The site on this anti-anti-sigma factor posed a problem of mixed chemistry. Its helices and loops presented aliphatic and aromatic side chains interspersed with acidic and basic ones, so a binder had to cover nonpolar surface while leaving the charged groups either paired or exposed to water.

The target had the sequence: MKGRILTARLDDVEYINFIGVVRYSDCSGLEAYINQLFQSPKGVNEIAINLENADMLDSTALGLLARISIEFKKATDKQPVIFVKKGELAHILRRVCFDQVFRIVTSQQNKSDLETTQNLNFIELASVHVDENKVLESVLLAHKNLADISKDNLHFYTDISKVLAK

The starting design, an 85-residue minibinder with three helices, was: NRRKKFLENAKDFLKTDKKEYKKLYGKVPTLASILAKASIFFMKILYEVFKDDDDDDDDDDIELLEELLEEAKENFKEFREARKQ

All structures and outcomes described here were computed, and none rests on experimental measurement. Edits always refer to binder residues, and each step was made on, and compared with, the best design so far.

The first step was S33F/R83W. S33, in helix 2, had only grazed the target's V163, while R83, in helix 3, had hydrogen-bonded to that residue's backbone. The pair was predicted to be severely damaging. Neither aromatic found a steady partner, the pose shifted, and the binder's F76 also left V163. Added bulk apparently made a poor substitute for the existing contacts.

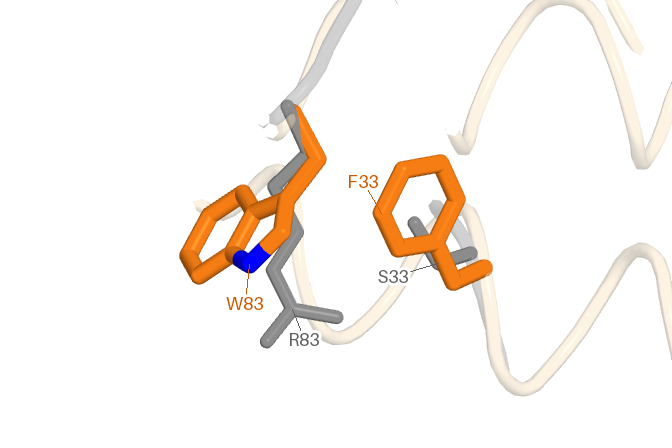
S33F/R83W, with the old binder laid onto the new pose, old side chains gray and new ones orange; target residues, blue in other close-ups, are too distant to be drawn. Throughout, dashed lines are the polar contacts of just the one model drawn; the text follows the consensus of the predictions, so the two can differ.

L31V/I34L altered helix 2, where L31 had lain against the target's E132, V135 and L136, and I34 against its L136, L140, I160, V163 and L164. This step was predicted to be damaging. V31 no longer reached E132, and L34 traded L164 for V139. Both remained hydrophobic, suggesting that length or branching mattered here.

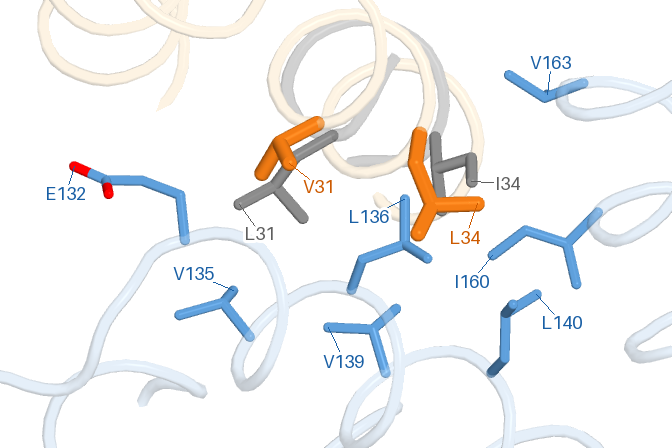
L31V/I34L with target residues E132, V135, L136, V139, L140, I160 and V163.

In T16F/L31A, the same leucine was edited along with T16, which had touched the target's R23 from helix 1. The prediction was of severe damage. F16 still met R23, but the binder's D17 lost its salt bridge there, and A31 reached only L136. A methyl group probably covered too little of the patch, although the phenylalanine may have contributed.

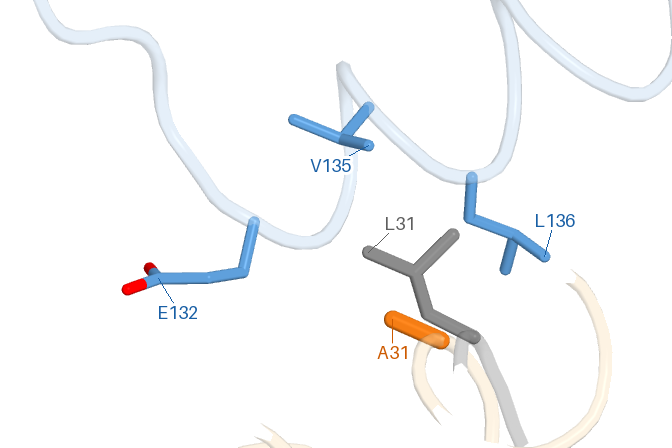
L31A with target residues E132, V135 and L136.

N9M/R83Y replaced a helix 1 asparagine that had brushed the target's D55 and M56, and the arginine bonded to its V163 backbone. The combination was predicted to be highly damaging. No reliable pose emerged, leaving the cause unclear, though both failures involving position 83 had placed an aromatic ring there.

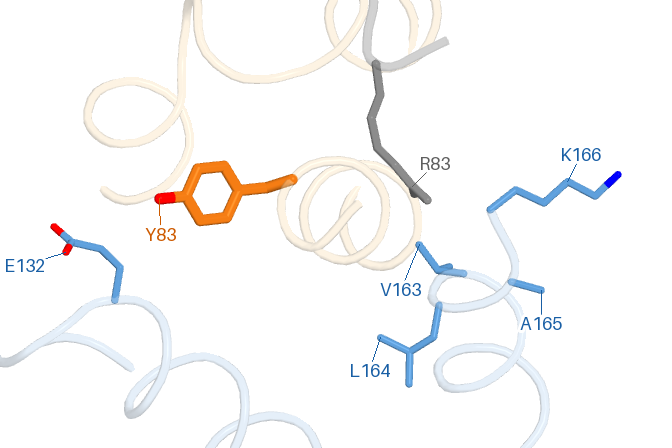
R83Y laid onto the earlier design's pose, with target residues E132, V163, L164, A165 and K166.

Next came F42L/F50P in helix 2. F42 had rested on the target's M56, L57 and D58, and F50 on its E88. These edits were predicted to be severely damaging, and the binder could not be placed with confidence. Proline lacks the amide hydrogen that helical bonding requires, making it a plausible cause, but it was not tested alone.

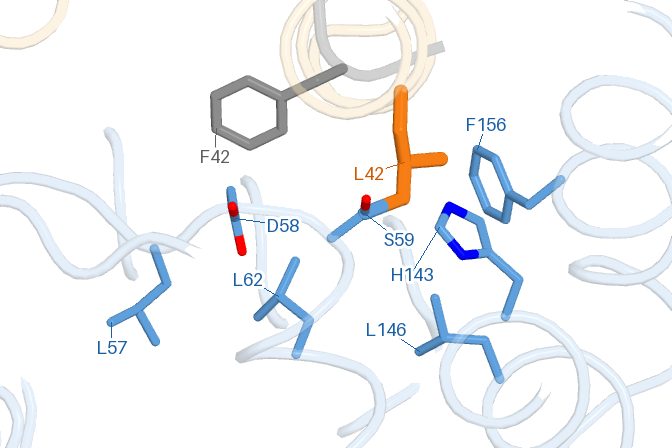
F42L with target residues L57, D58, S59, L62 and F156.

R2F/Y21M changed helix 1, where R2 had formed a salt bridge with the target's E88 and Y21 had skimmed its Y24. The step was predicted to be tolerated, leaving the best design so far unchanged. Neither replacement held a steady contact, but the binder's R3 paired with E88, perhaps compensating for the lost charge.

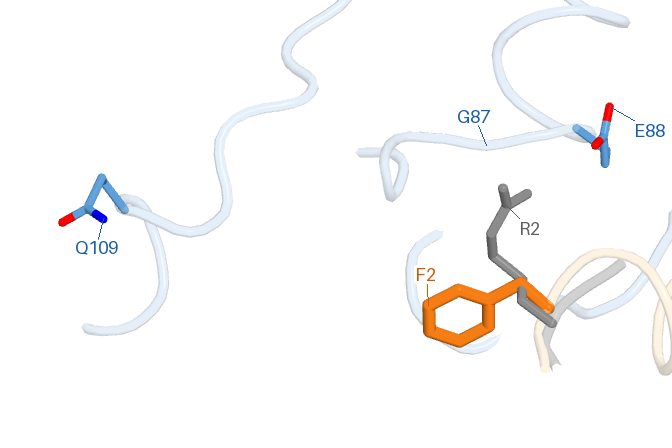
R2F with target residues G87, E88 and Q109.

Y21F/F42T revisited the tyrosine near the target's Y24 and the phenylalanine on its M56–D58 loop. Together they were predicted to be advantageous, and both were carried forward. F21 still only skimmed Y24, whereas T42 kept contact with D58 and hydrogen-bonded to the backbone of the target's S59. The binder's R3, N9 and I34 also gained contacts with E88, V21 and V139, respectively. A small hydroxyl-bearing residue may have suited this polar spot better than a ring, although its effect was not isolated.

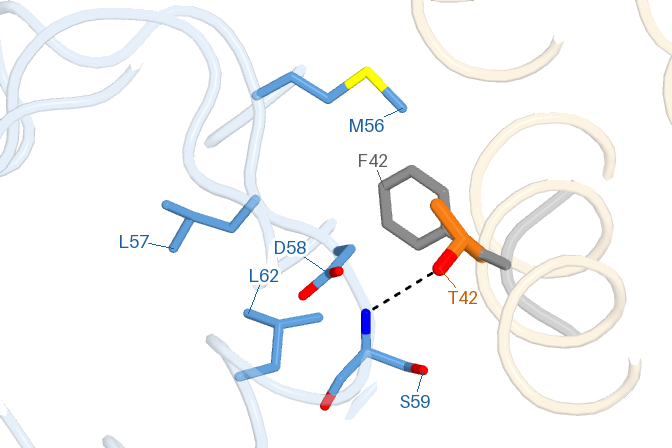
F42T with target residues M56, L57, D58, S59 and L62.

S33Y/M43V concerned two marginal helix 2 contacts, S33 with the target's V163 and M43 with its M56. Severe damage was predicted. Y33 did settle against V163, but V43 had no steady partner, and the binder's I34 and F41 lost V139 and I160, respectively. The new ring may have disturbed neighbouring packing.

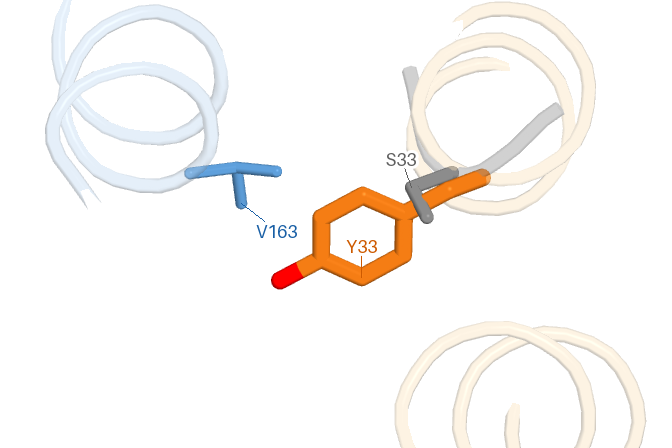
S33Y with target residue V163.

In F13L/D17N, the helix 1 phenylalanine had touched the target's V21, R23, M56 and D58, with a backbone hydrogen bond to R23, and the aspartate had formed a salt bridge with R23. The pair was predicted to be advantageous and joined the best design so far. L13 touched only R23, and N17 hydrogen-bonded to it. Meanwhile the binder's E20 gained a salt bridge to R23 and a hydrogen bond to Y24, and its F6 regained M56. This reorganisation plausibly outweighed the lost aromatic contacts.

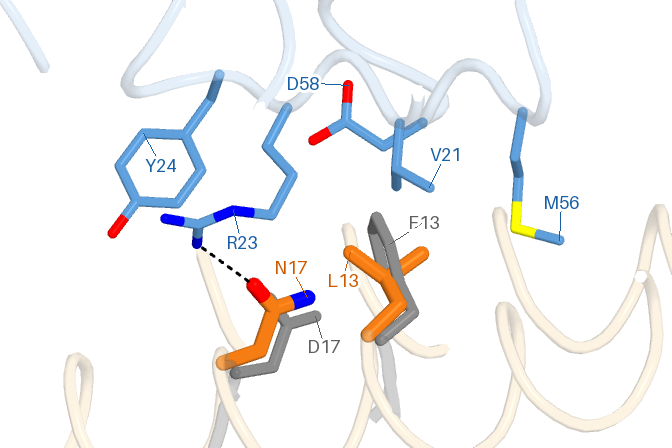
F13L/D17N with target residues V21, R23, Y24, M56 and D58.

F21V/V28I edited F21, by now packed against the target's Y24, and the loop residue V28, which lay on its E132. The edits were predicted to be tolerated, without gain, and were not retained. I28 kept the E132 contact. V21 lost Y24, but the binder's E20 packed there, which may have offset the loss.

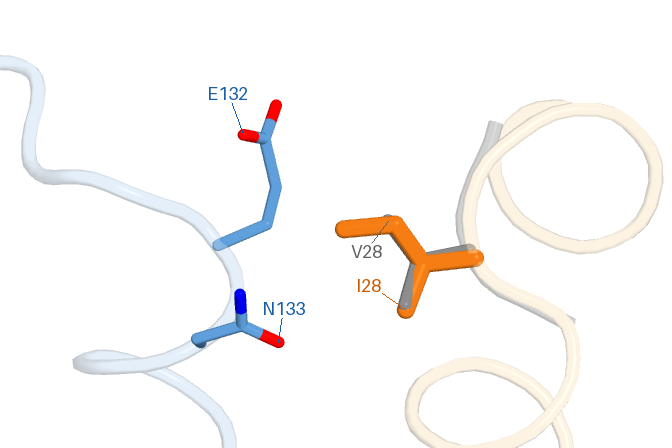
V28I with target residues E132 and N133.

L13K/L31R introduced positive charges where leucines had touched the target's R23 and its E132/V135/L136 patch. This was predicted to be highly damaging, and no dependable pose was obtained. Lysine beside R23 could have been repelled, while arginine would have brought charge onto a largely nonpolar surface, despite the nearby glutamate.

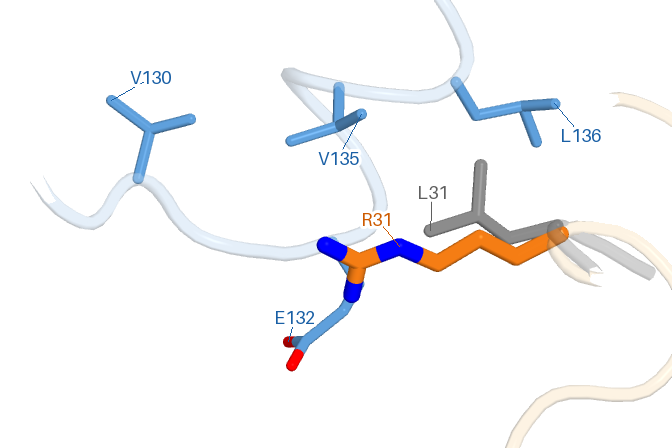
L31R laid onto the earlier design's pose, with target residues V130, E132, V135 and L136.

D53N/D57Y removed two aspartates from the binder's acidic loop, neither of which then had a steady target contact. The step was predicted to be advantageous, and both edits were kept. N53 lay against the target's H91, while Y57 both packed on and hydrogen-bonded to its E88. Neutral polar groups probably suited this glutamate better than acids did; indeed, D53 had sat close to its like charge in the starting design.

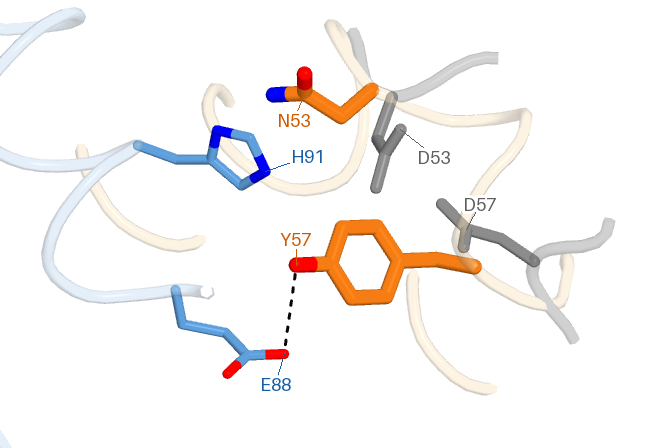
D53N/D57Y with target residues E88 and H91.

F41I/K84D combined an edit to F41, which had covered the target's H143, F156, D159 and I160, with one to a helix 3 lysine lacking steady contacts. It was predicted to be tolerated but brought no advance and was set aside. I41 exchanged D159 for S59 and kept the other partners, while D84 remained unengaged. Hydrophobic bulk thus seemed sufficient at 41 without a ring.

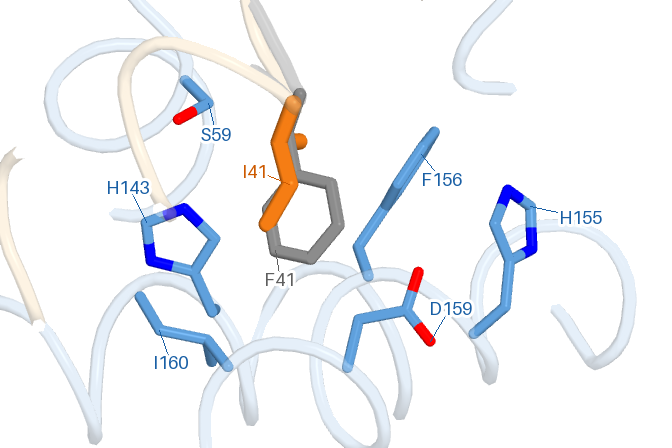
F41I with target residues S59, H143, F156, D159 and I160.

N17D/F50M restored the aspartate where asparagine had hydrogen-bonded to the target's R23, and replaced the phenylalanine resting on its E88. The prediction was again of severe damage. The pose moved, neither new residue kept a steady contact, and the binder's F6, F21 and I34 lost I92, Y24 and L140, respectively. Since earlier designs had accommodated D17, losing the ring at 50 was a reasonable, unproven explanation.

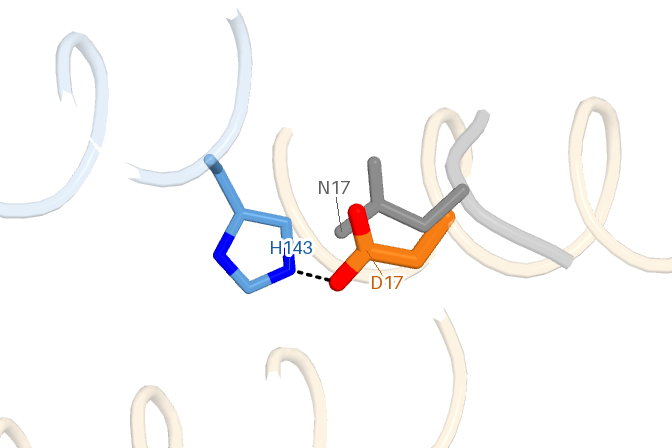
N17D, with the old binder laid onto the new pose and target residue H143 drawn.

E20L/L31F replaced the glutamate bonded to the target's R23 and Y24, and the leucine on its E132, V135 and L136. These edits were predicted to be severely damaging. L20 touched Y24 but could make neither polar bond, F31 missed V135, and the binder's I34 lost L140. Either the broken polar network or an ill-fitting ring could have been responsible.

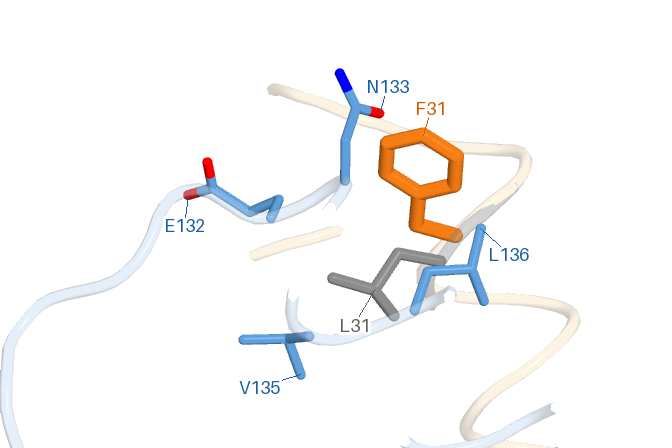
L31F with target residues E132, N133, V135 and L136.

I34V/F41I shrank two helix 2 residues. I34 had spanned the target's L136, V139, L140, I160, V163 and L164, and F41 its H143, F156, D159 and I160. The pair was predicted to be tolerated, with no net change, and was not adopted. V34 retained only L136, I160 and V163, and I41 only H143 and F156. The contacts did not explain why these losses cost so little.

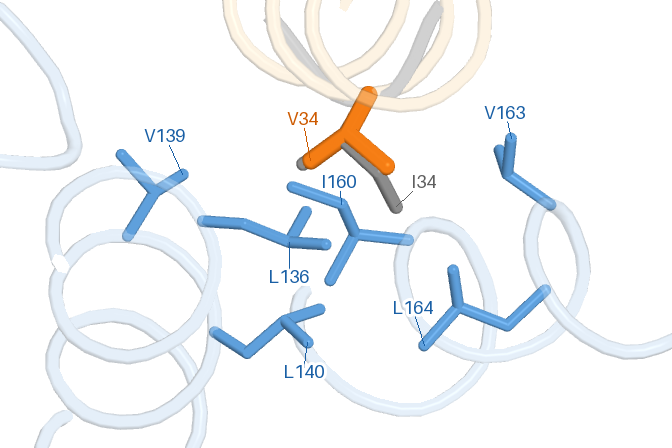
I34V with target residues L136, V139, L140, I160, V163 and L164.

L13F/F41I returned phenylalanine to the position touching the target's R23 and again removed the ring from its H143/F156/D159/I160 patch. This too was predicted to be tolerated, and the best design so far stood. F13 recovered M56 and D58, while I41 kept all but D159. The neutral result hinted that leucine at 13 had not by itself produced the earlier gain.

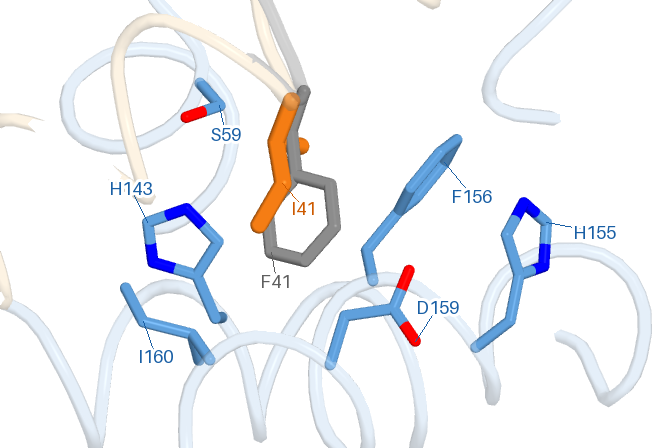
F41I with target residues S59, H143, F156, D159 and I160.

The overall best design carried F13L/D17N/Y21F/F42T/D53N/D57Y. It was predicted to be far better than the start, with a confidently modelled interface.

Its sequence was: NRRKKFLENAKDLLKTNKKEFKKLYGKVPTLASILAKASIFTMKILYEVFKDNDDDYDDDDIELLEELLEEAKENFKEFREARKQ

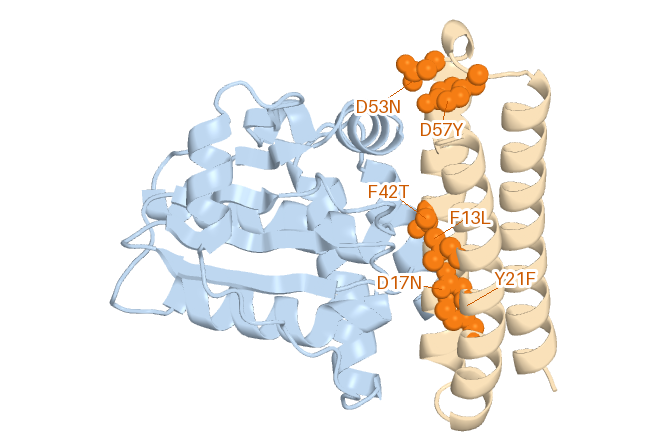
The final complex, with the target pale blue, the binder pale orange and side chains that differ from the start as orange spheres.

Because edits came in pairs, preferences at single positions remained inferences. The predictions favored a hydrophobic face on binder helix 2, with L31, I34, L35 and F41 covering the target's surface from V135 to L164, and I45, L46 and V49 meeting its I92. Every variant lacking leucine at binder position 31 fared worse, whereas valine at 34 and isoleucine at 41 were tolerated. Phenylalanine at 50, against the target's E88, also appeared worth preserving.

Around this core, the predictions favored matched polar groups on the binder: threonine at 42 for the target's S59, asparagine at 17 and glutamate at 20 for its R23 and Y24, an arginine at 2 or 3 for its E88, and neutral asparagine and tyrosine at 53 and 57 beside its H91 and E88. The binder's E48 maintained a salt bridge to the target's R95, though it was never varied. The predictions disfavored variants with aromatics at binder positions 33 or 83, proline at 50, or positive charges at 13 and 31, and suggested keeping the loop's acids away from the target's E88.